# A minibinder along the helices of a TPR protein

The binder covered a broad, mostly helical surface of the tetratricopeptide TPR_2 repeat protein from Nostocales. Aromatic and aliphatic side chains filled the middle of this surface, and charged ones lined its rim. The binder's long first helix lay across the aromatic patch, its second met helices near both ends of the target chain, and its third rested against one edge.

Target sequence: MKGLKLVAAILVFGTLTFTPKAEAKSLFNTQQVIAQVPDSQTENPKDTETYFKRGFKRIESKDYRGAIEDFNQILKIEPNNAYAYVGRGLGNFCLDEYQAAKTDFDKAIEITPDIPYAYYFRGLTNFALKDKPAAIADLQKSFTLFKQEGNQEFAQKATDALQKIQES

Starting binder: MSKKERRQSKKISQVFKIVLKQQKEKFKKLAEEILENLDDDDDDDDDEEKTLKILVYLEIFSDVEDNENDEEEFEKFLKEDVD

A model of the two together, with the target as the first chain:
Amino acid sequence: MKGLKLVAAILVFGTLTFTPKAEAKSLFNTQQVIAQVPDSQTENPKDTETYFKRGFKRIESKDYRGAIEDFNQILKIEPNNAYAYVGRGLGNFCLDEYQAAKTDFDKAIEITPDIPYAYYFRGLTNFALKDKPAAIADLQKSFTLFKQEGNQEFAQKATDALQKIQES
Amino acid sequence: MSKKERRQSKKISQVFKIVLKQQKEKFKKLAEEILENLDDDDDDDDDEEKTLKILVYLEIFSDVEDNENDEEEFEKFLKEDVD
Repeated sequence: MKGLKLVAAILVFGTLTFTPKAEAKSLFNTQQVIAQVPDSQTENPKDTETYFKRGFKRIESKDYRGAIEDFNQILKIEPNNAYAYVGRGLGNFCLDEYQAAKTDFDKAIEITPDIPYAYYFRGLTNFALKDKPAAIADLQKSFTLFKQEGNQEFAQKATDALQKIQES
Repeated sequence: MSKKERRQSKKISQVFKIVLKQQKEKFKKLAEEILENLDDDDDDDDDEEKTLKILVYLEIFSDVEDNENDEEEFEKFLKEDVD
């Protein structure tokens, strides 16, 4: 217990010390005001693009429940929209509803098996669910897919997450 | 990949950075709460396991860049199709 609390202090302090210029700004701006976009209602049930945009706007403004509602509307219209499952999975993940998030990411991957974001977040979800082998496999797949897309930045994020989970 | 799927993939790419920043803020606050409760008598194994998870996630998200333009790019992206 005391050793783990000491590690927590070192990690928090090291994060502050390691990036005092950029991370200190981030830490002092913890109340970063998410830009308020008017919460416009869509009345057209066929307009899945409007639901899709608002769902991600709601994630950005931390309205994860509202985002899930919008992705649910998409899935009523298009039950095999893999990206709507990714969006709903992200909303559930941000709410710490990890089993629901895993179910959504599972479905997204079943429909479209080459979405690197689905593997990335399913990997983090599986780690939260104490399935370390599944987390490792998912993050390895995410890395491969991000590389195939030429997204070296996100490929690096996948391999960094993989490394931290392996060391844990 | 269809034009619609490409558009949807781009939206997820943009929100990916936003979610990572939100997770960084969340786990940093959780870790600070651990530090504030150092005088608690918590010998509970569940607390230790929860603390380890928080620290692993804090390390995963610690190198997420605080790029002020990410939020601006996301807002521009949302407005492109709203009129």

All structures and effects on binding described here were computed, not measured. Each step began from the best design so far and was compared with it.

## The first helix and its partners

The first step changed binder Ile12 to Leu, Ser13 to Lys, Val15 to Ile and Lys53 to Leu. Ile12 had sat among target Phe56, Tyr83, Val86 and Tyr117, and Ser13 had hydrogen-bonded to that last tyrosine. Val15 had touched target Phe56 and Ile59, and Lys53, on the second helix, target Ala128.

Together the substitutions were predicted to stabilize the complex, and all were kept. Leu12 retained the same partners, while Lys13 traded the hydrogen bond for contact with target Phe154. Ile15 additionally reached target Glu60 and Leu53 target Phe127, although binder Tyr57 lost that ring and a backbone hydrogen bond. Fuller hydrophobic packing may explain the gain, but no single substitution can be credited.

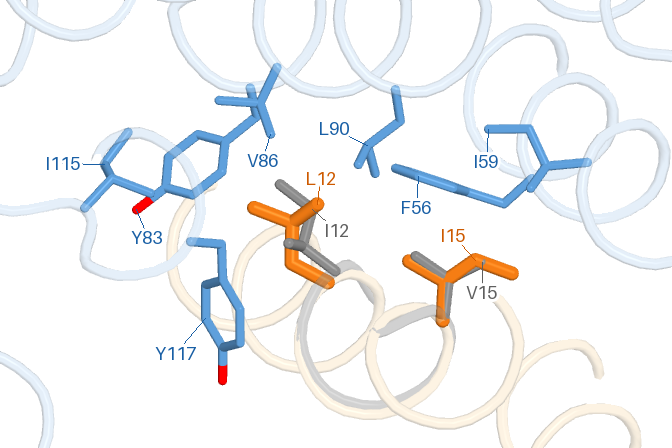
Binder Ile12 to Leu and Val15 to Ile, with old side chains gray, new ones orange, and target residues including Phe56, Ile59, Tyr83 and Tyr117 blue. In every panel, a dashed line is a polar contact in that particular model; a bond that most other predictions lack is treated as absent in the text.

Next came binder Lys11 to Tyr. The lysine had formed a salt bridge with target Glu49 and leaned on target Lys53 and Phe56. Predicted affinity was higher, and the tyrosine was carried forward. It hydrogen-bonded to target Glu49 and packed against that residue, Phe52, Lys53 and Phe56. The ring probably suited this boundary because it could cover aromatic surface while offering a hydroxyl to the acid.

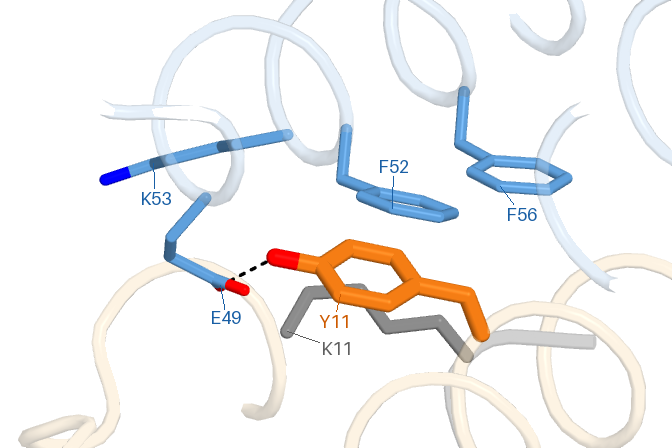
Binder Lys11 to Tyr beside target Glu49, Phe52, Lys53 and Phe56.

Binder Glu25 to Pro replaced a residue that had formed a salt bridge with target Lys62. The modelled interaction became far weaker, and the substitution was discarded. Proline made no lasting target contact, and neighbouring binder Lys26 lost its hydrogen bond to the backbone of target Cys94. Lacking an amide hydrogen, proline likely disturbed the helix as well as removing the charge pair.

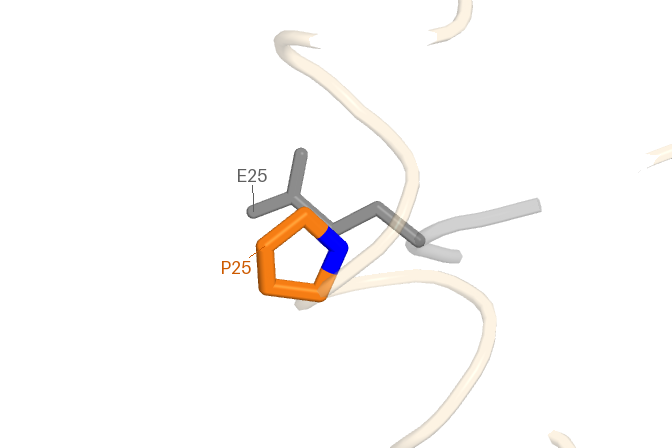
Binder Glu25 to Pro, with the old binder overlaid on the new pose and no target residue near enough to draw.

## The rim and the second helix

The fourth step combined binder Ser9 to Asn, Asp40 to Asn, Asp43 to Val and Glu49 to Asp. Ser9 had touched target Tyr83, both loop aspartates had grazed target Lys2, and binder Glu49 had paired with target Lys130. Predicted affinity hardly moved, and none was kept. Asn9 and Asp49 preserved the old contacts, Asn40 had no steady partner, and Val43 brushed target Lys5. The changes were apparently either conservative or peripheral.

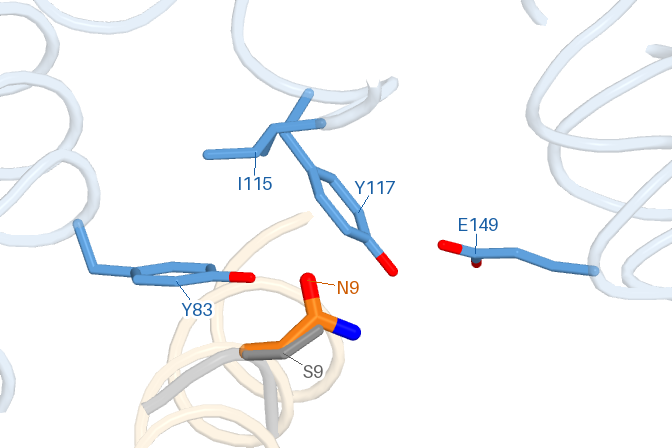
Binder Ser9 to Asn near target Tyr83, Ile115, Tyr117 and Glu149.

Binder Arg7 to Tyr, Glu32 to Lys, Glu48 to Gln and Phe61 to Arg followed. Arg7 had formed a salt bridge with target Glu49, and Glu32 had skimmed target Val12 and Leu16. Glu48 had rested on target Met1, and Phe61 on target Leu124.

This set was predicted to destabilize the complex greatly and was dropped. The binder shifted. Tyr7 hydrogen-bonded to target Glu49, but binder Tyr11 lost its hold on that acid. Lys32 and Gln48 found no steady partners, and Arg61 only grazed target Leu124. A charge on hydrophobic surface, or competition between the tyrosines, could have been responsible, though neither was tested alone.

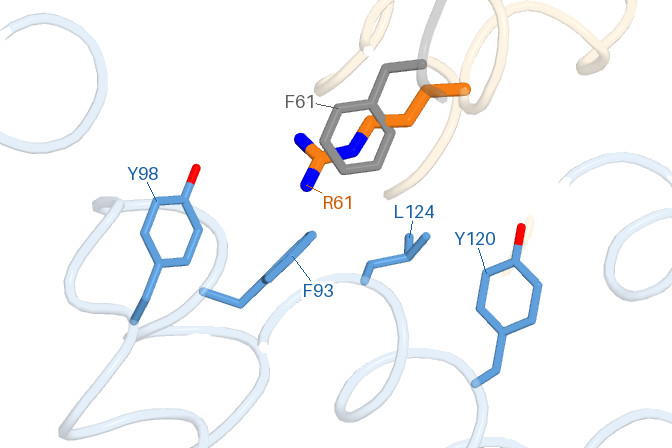
Binder Phe61 to Arg among target Phe93, Tyr98, Tyr120 and Leu124.

Binder Asp70 to Leu altered a third-helix position with no regular target partner. The modelled interaction was essentially unchanged, so aspartate stayed. Leucine did not engage the target either, which presumably left its hydrophobic surface unused.

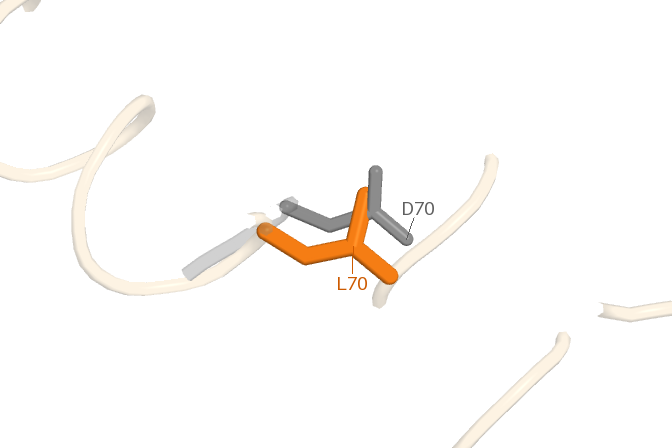
Binder Asp70 to Leu, with no target residue close enough to show.

The seventh step made binder Lys28 to Ser, Glu48 to Lys, Glu49 to Asp and Tyr57 to Phe. Lys28 had lacked a steady partner, while the glutamates had met target Met1 and Lys130, respectively. Tyr57 had lain against target Phe93 and Leu124, hydrogen-bonding to the latter's backbone.

Predicted affinity stayed about level, and the set was not adopted. Ser28 and Lys48 made no persistent contact, and Asp49 kept the salt bridge. Phe57 lost the hydrogen bond but held both partners and added target Phe127, suggesting that packing could compensate for the hydroxyl.

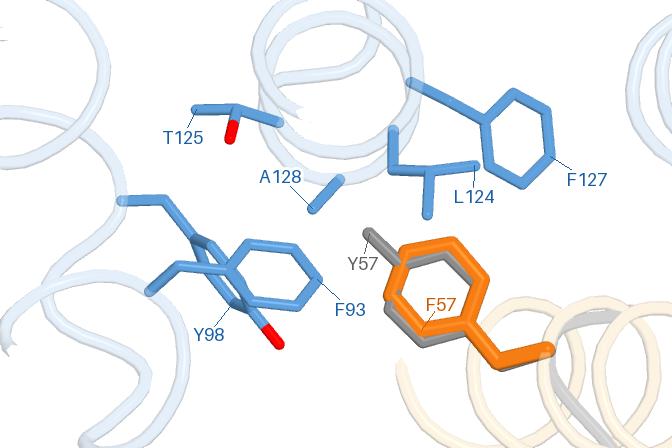
Binder Tyr57 to Phe with target Phe93, Tyr98, Leu124 and Phe127.

Binder Glu48 to Lys and Glu49 to Asp were then combined with Glu36 to Pro and Asn37 to Ser. The first two again began on target Met1 and Lys130; Glu36 had had no steady partner, and Asn37 had brushed target Lys5.

The complex was predicted to be about as stable as before, and nothing was retained. Of the new residues, only Asp49 engaged the target, still through Lys130. Proline was perhaps tolerated here because position 36, unlike 25, lay at the helix's end and had no salt bridge to lose.

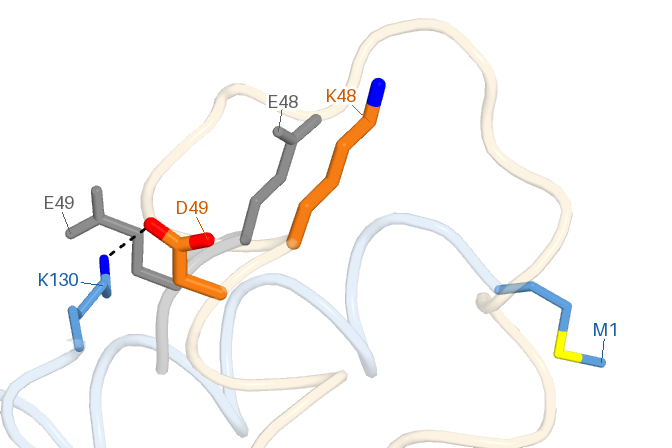
Binder Glu49 to Asp and Glu48 to Lys with target Met1 and Lys130.

## The aromatic patch and its margins

The ninth step changed binder Lys4 to Glu, Leu12 to Ile, Lys13 to Leu and Phe74 to Leu. Lys4 had paired with target Glu78, and Leu12 had nestled among target Phe56, Tyr83, Val86 and Tyr117. Lys13 had lightly touched target Tyr117, Asn151 and Phe154, while Phe74 had covered target Phe56, Lys57 and Glu60.

Predicted affinity was lower, and the set was rejected. Ile12 kept the same neighbours and Leu13 packed against target Tyr117 and Phe154. However, Glu4 now faced the like charge of target Glu78, and Leu74 reached only target Glu60. Repulsion and lost aromatic coverage were both plausible causes.

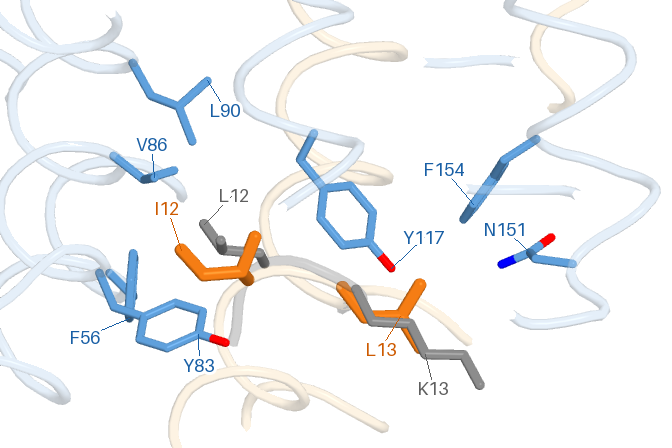
Binder Leu12 to Ile and Lys13 to Leu near target Phe56, Tyr83, Tyr117 and Phe154.

Binder Leu52 to His replaced a side chain that had just reached target Leu4. The modelled interaction held about steady, and leucine remained. Histidine met target Ser168 instead, seemingly exchanging one marginal contact for another.

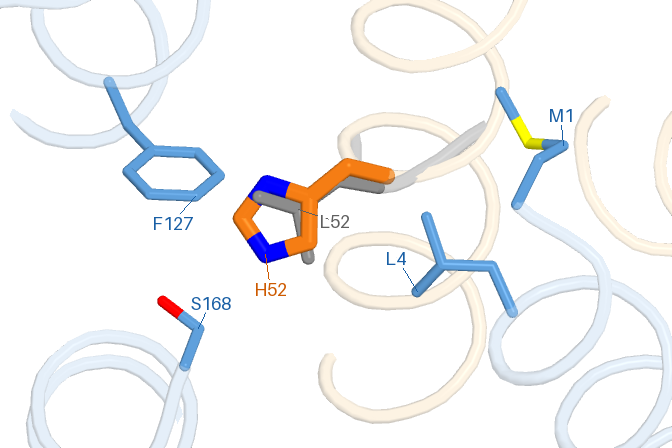
Binder Leu52 to His with target Met1, Leu4, Phe127 and Ser168.

Binder Ser9 to Asn was then tried alone, where serine had rested on target Tyr83. It made no appreciable difference to predicted affinity and was set aside. Asparagine touched the same ring, so either small polar residue appeared to serve.

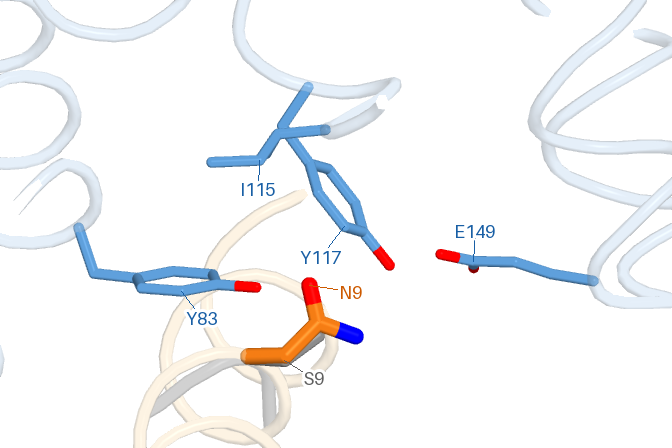
Binder Ser9 to Asn beside target Tyr83, Ile115 and Tyr117.

## Along the flanks of the interface

The twelfth step joined binder Gln22 to Asn, Glu32 to Lys, Leu35 to Lys and Tyr57 to Phe. Gln22 had touched target Lys62 and hydrogen-bonded to target Tyr64 and the backbone of Ile59 and Glu60. Glu32 had grazed target Val12 and Leu16, Leu35 had met target Ala9 and Val12, and Tyr57 target Phe93 and Leu124.

The modelled interaction was about as strong as before, and the set was not kept. The shorter Asn22 still touched target Lys62 but hydrogen-bonded only to Glu60, and neither lysine found a steady partner. Phe57 lost its backbone hydrogen bond but spread onto target Tyr98, Phe127 and Ala128, so gains may have offset losses.

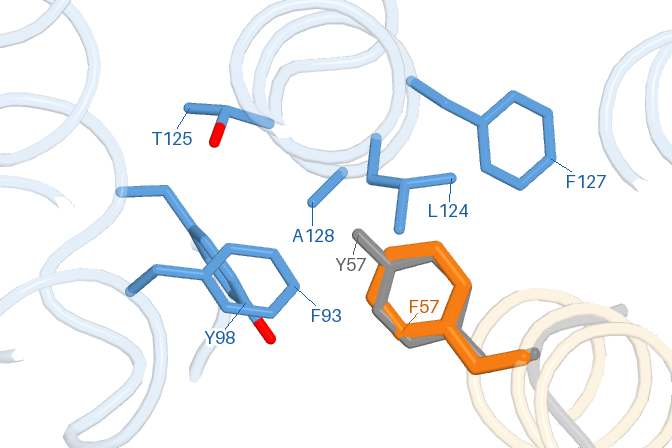
Binder Tyr57 to Phe amid target Phe93, Tyr98, Leu124, Phe127 and Ala128.

Binder Gln14 to Phe changed a first-helix residue without a regular target contact. Predicted affinity was much the same, and glutamine stayed. The ring found no partner either, probably because it pointed away from the target.

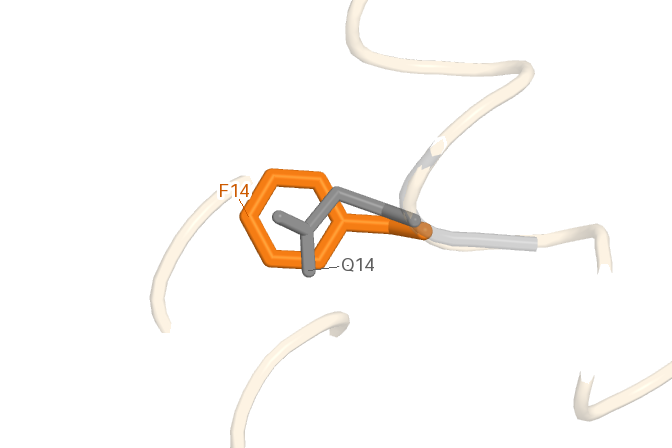
Binder Gln14 to Phe, with no target residue within drawing range.

Another step made binder Leu35 to Ile, Asp39 to Ala, Tyr57 to Arg and Phe74 to Tyr. Leu35 had touched target Ala9 and Val12, and Asp39 had skimmed target Lys5. Tyr57 had lain on target Phe93 and Leu124, and Phe74 on target Phe56, Lys57 and Glu60.

The combination was predicted to destabilize the complex and was dropped. Ile35 added target Ala8, Ala39 had no steady partner, and Tyr74 hydrogen-bonded to the target backbone at Phe56 and Lys57. Arg57 hydrogen-bonded to target Tyr98 and touched Phe127 but left Phe93 and Leu124. Since sets containing Phe57 had been tolerated, losing that ring was a reasonable, though unisolated, suspect.

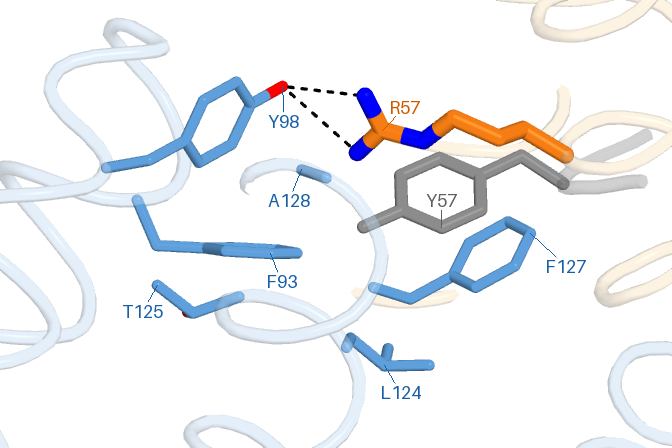
Binder Tyr57 to Arg with target Phe93, Tyr98, Leu124 and Phe127.

Binder Met1 to Leu altered a terminal residue that had grazed target Tyr83. Predicted affinity scarcely changed, and methionine was retained. Leucine made the same glancing contact, likely too slight to matter.

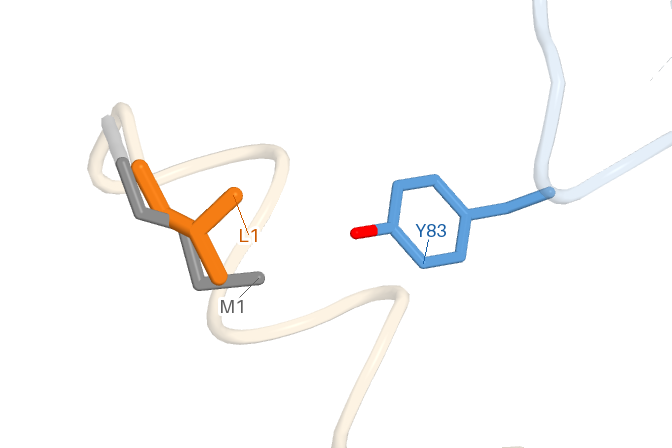
Binder Met1 to Leu near target Tyr83.

## The whole interface

The best design overall came from the second step and carried Ile12 to Leu, Ser13 to Lys, Val15 to Ile, Lys53 to Leu and Lys11 to Tyr. Its predicted affinity was far higher than the starting binder's, and its interface was modelled with confidence.

Final binder: MSKKERRQSKYLKQIFKIVLKQQKEKFKKLAEEILENLDDDDDDDDDEEKTLLILVYLEIFSDVEDNENDEEEFEKFLKEDVD

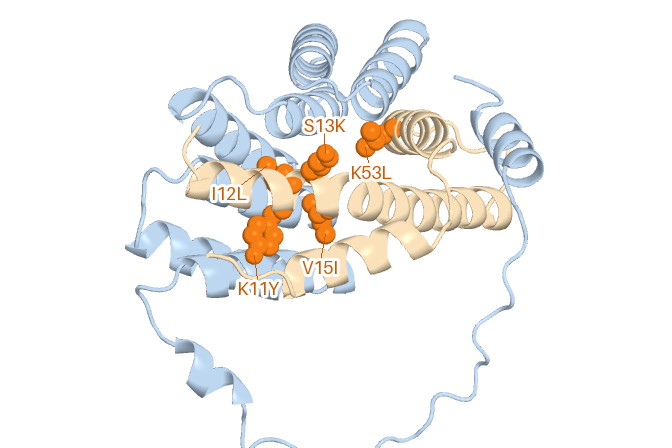
The final complex, with the target pale blue, the binder pale orange and side chains that differ from the start as orange spheres.

The predictions favored a hydrophobic stripe on the binder's first helix: Leu12 and Ile15 around target Phe56, continuing through the unvaried Phe16, Val19 and Leu20 around target Phe121. Binder Tyr11, offering both a ring and a hydrogen bond, was the only improvement isolated to one residue. Elsewhere on the binder, the favored model had a hydrophobic side chain at 53 and aromatic rings at 57, 61 and 74, although that evidence came from combined substitutions.

At the rim, the predictions favored complementary charges: binder Lys4 against target Glu78, binder Glu25 against target Lys62, and either acid at binder position 49 against target Lys130. They argued against proline at binder position 25 and, less certainly, against an acid at 4, arginine at 57 or 61, and leucine at 74.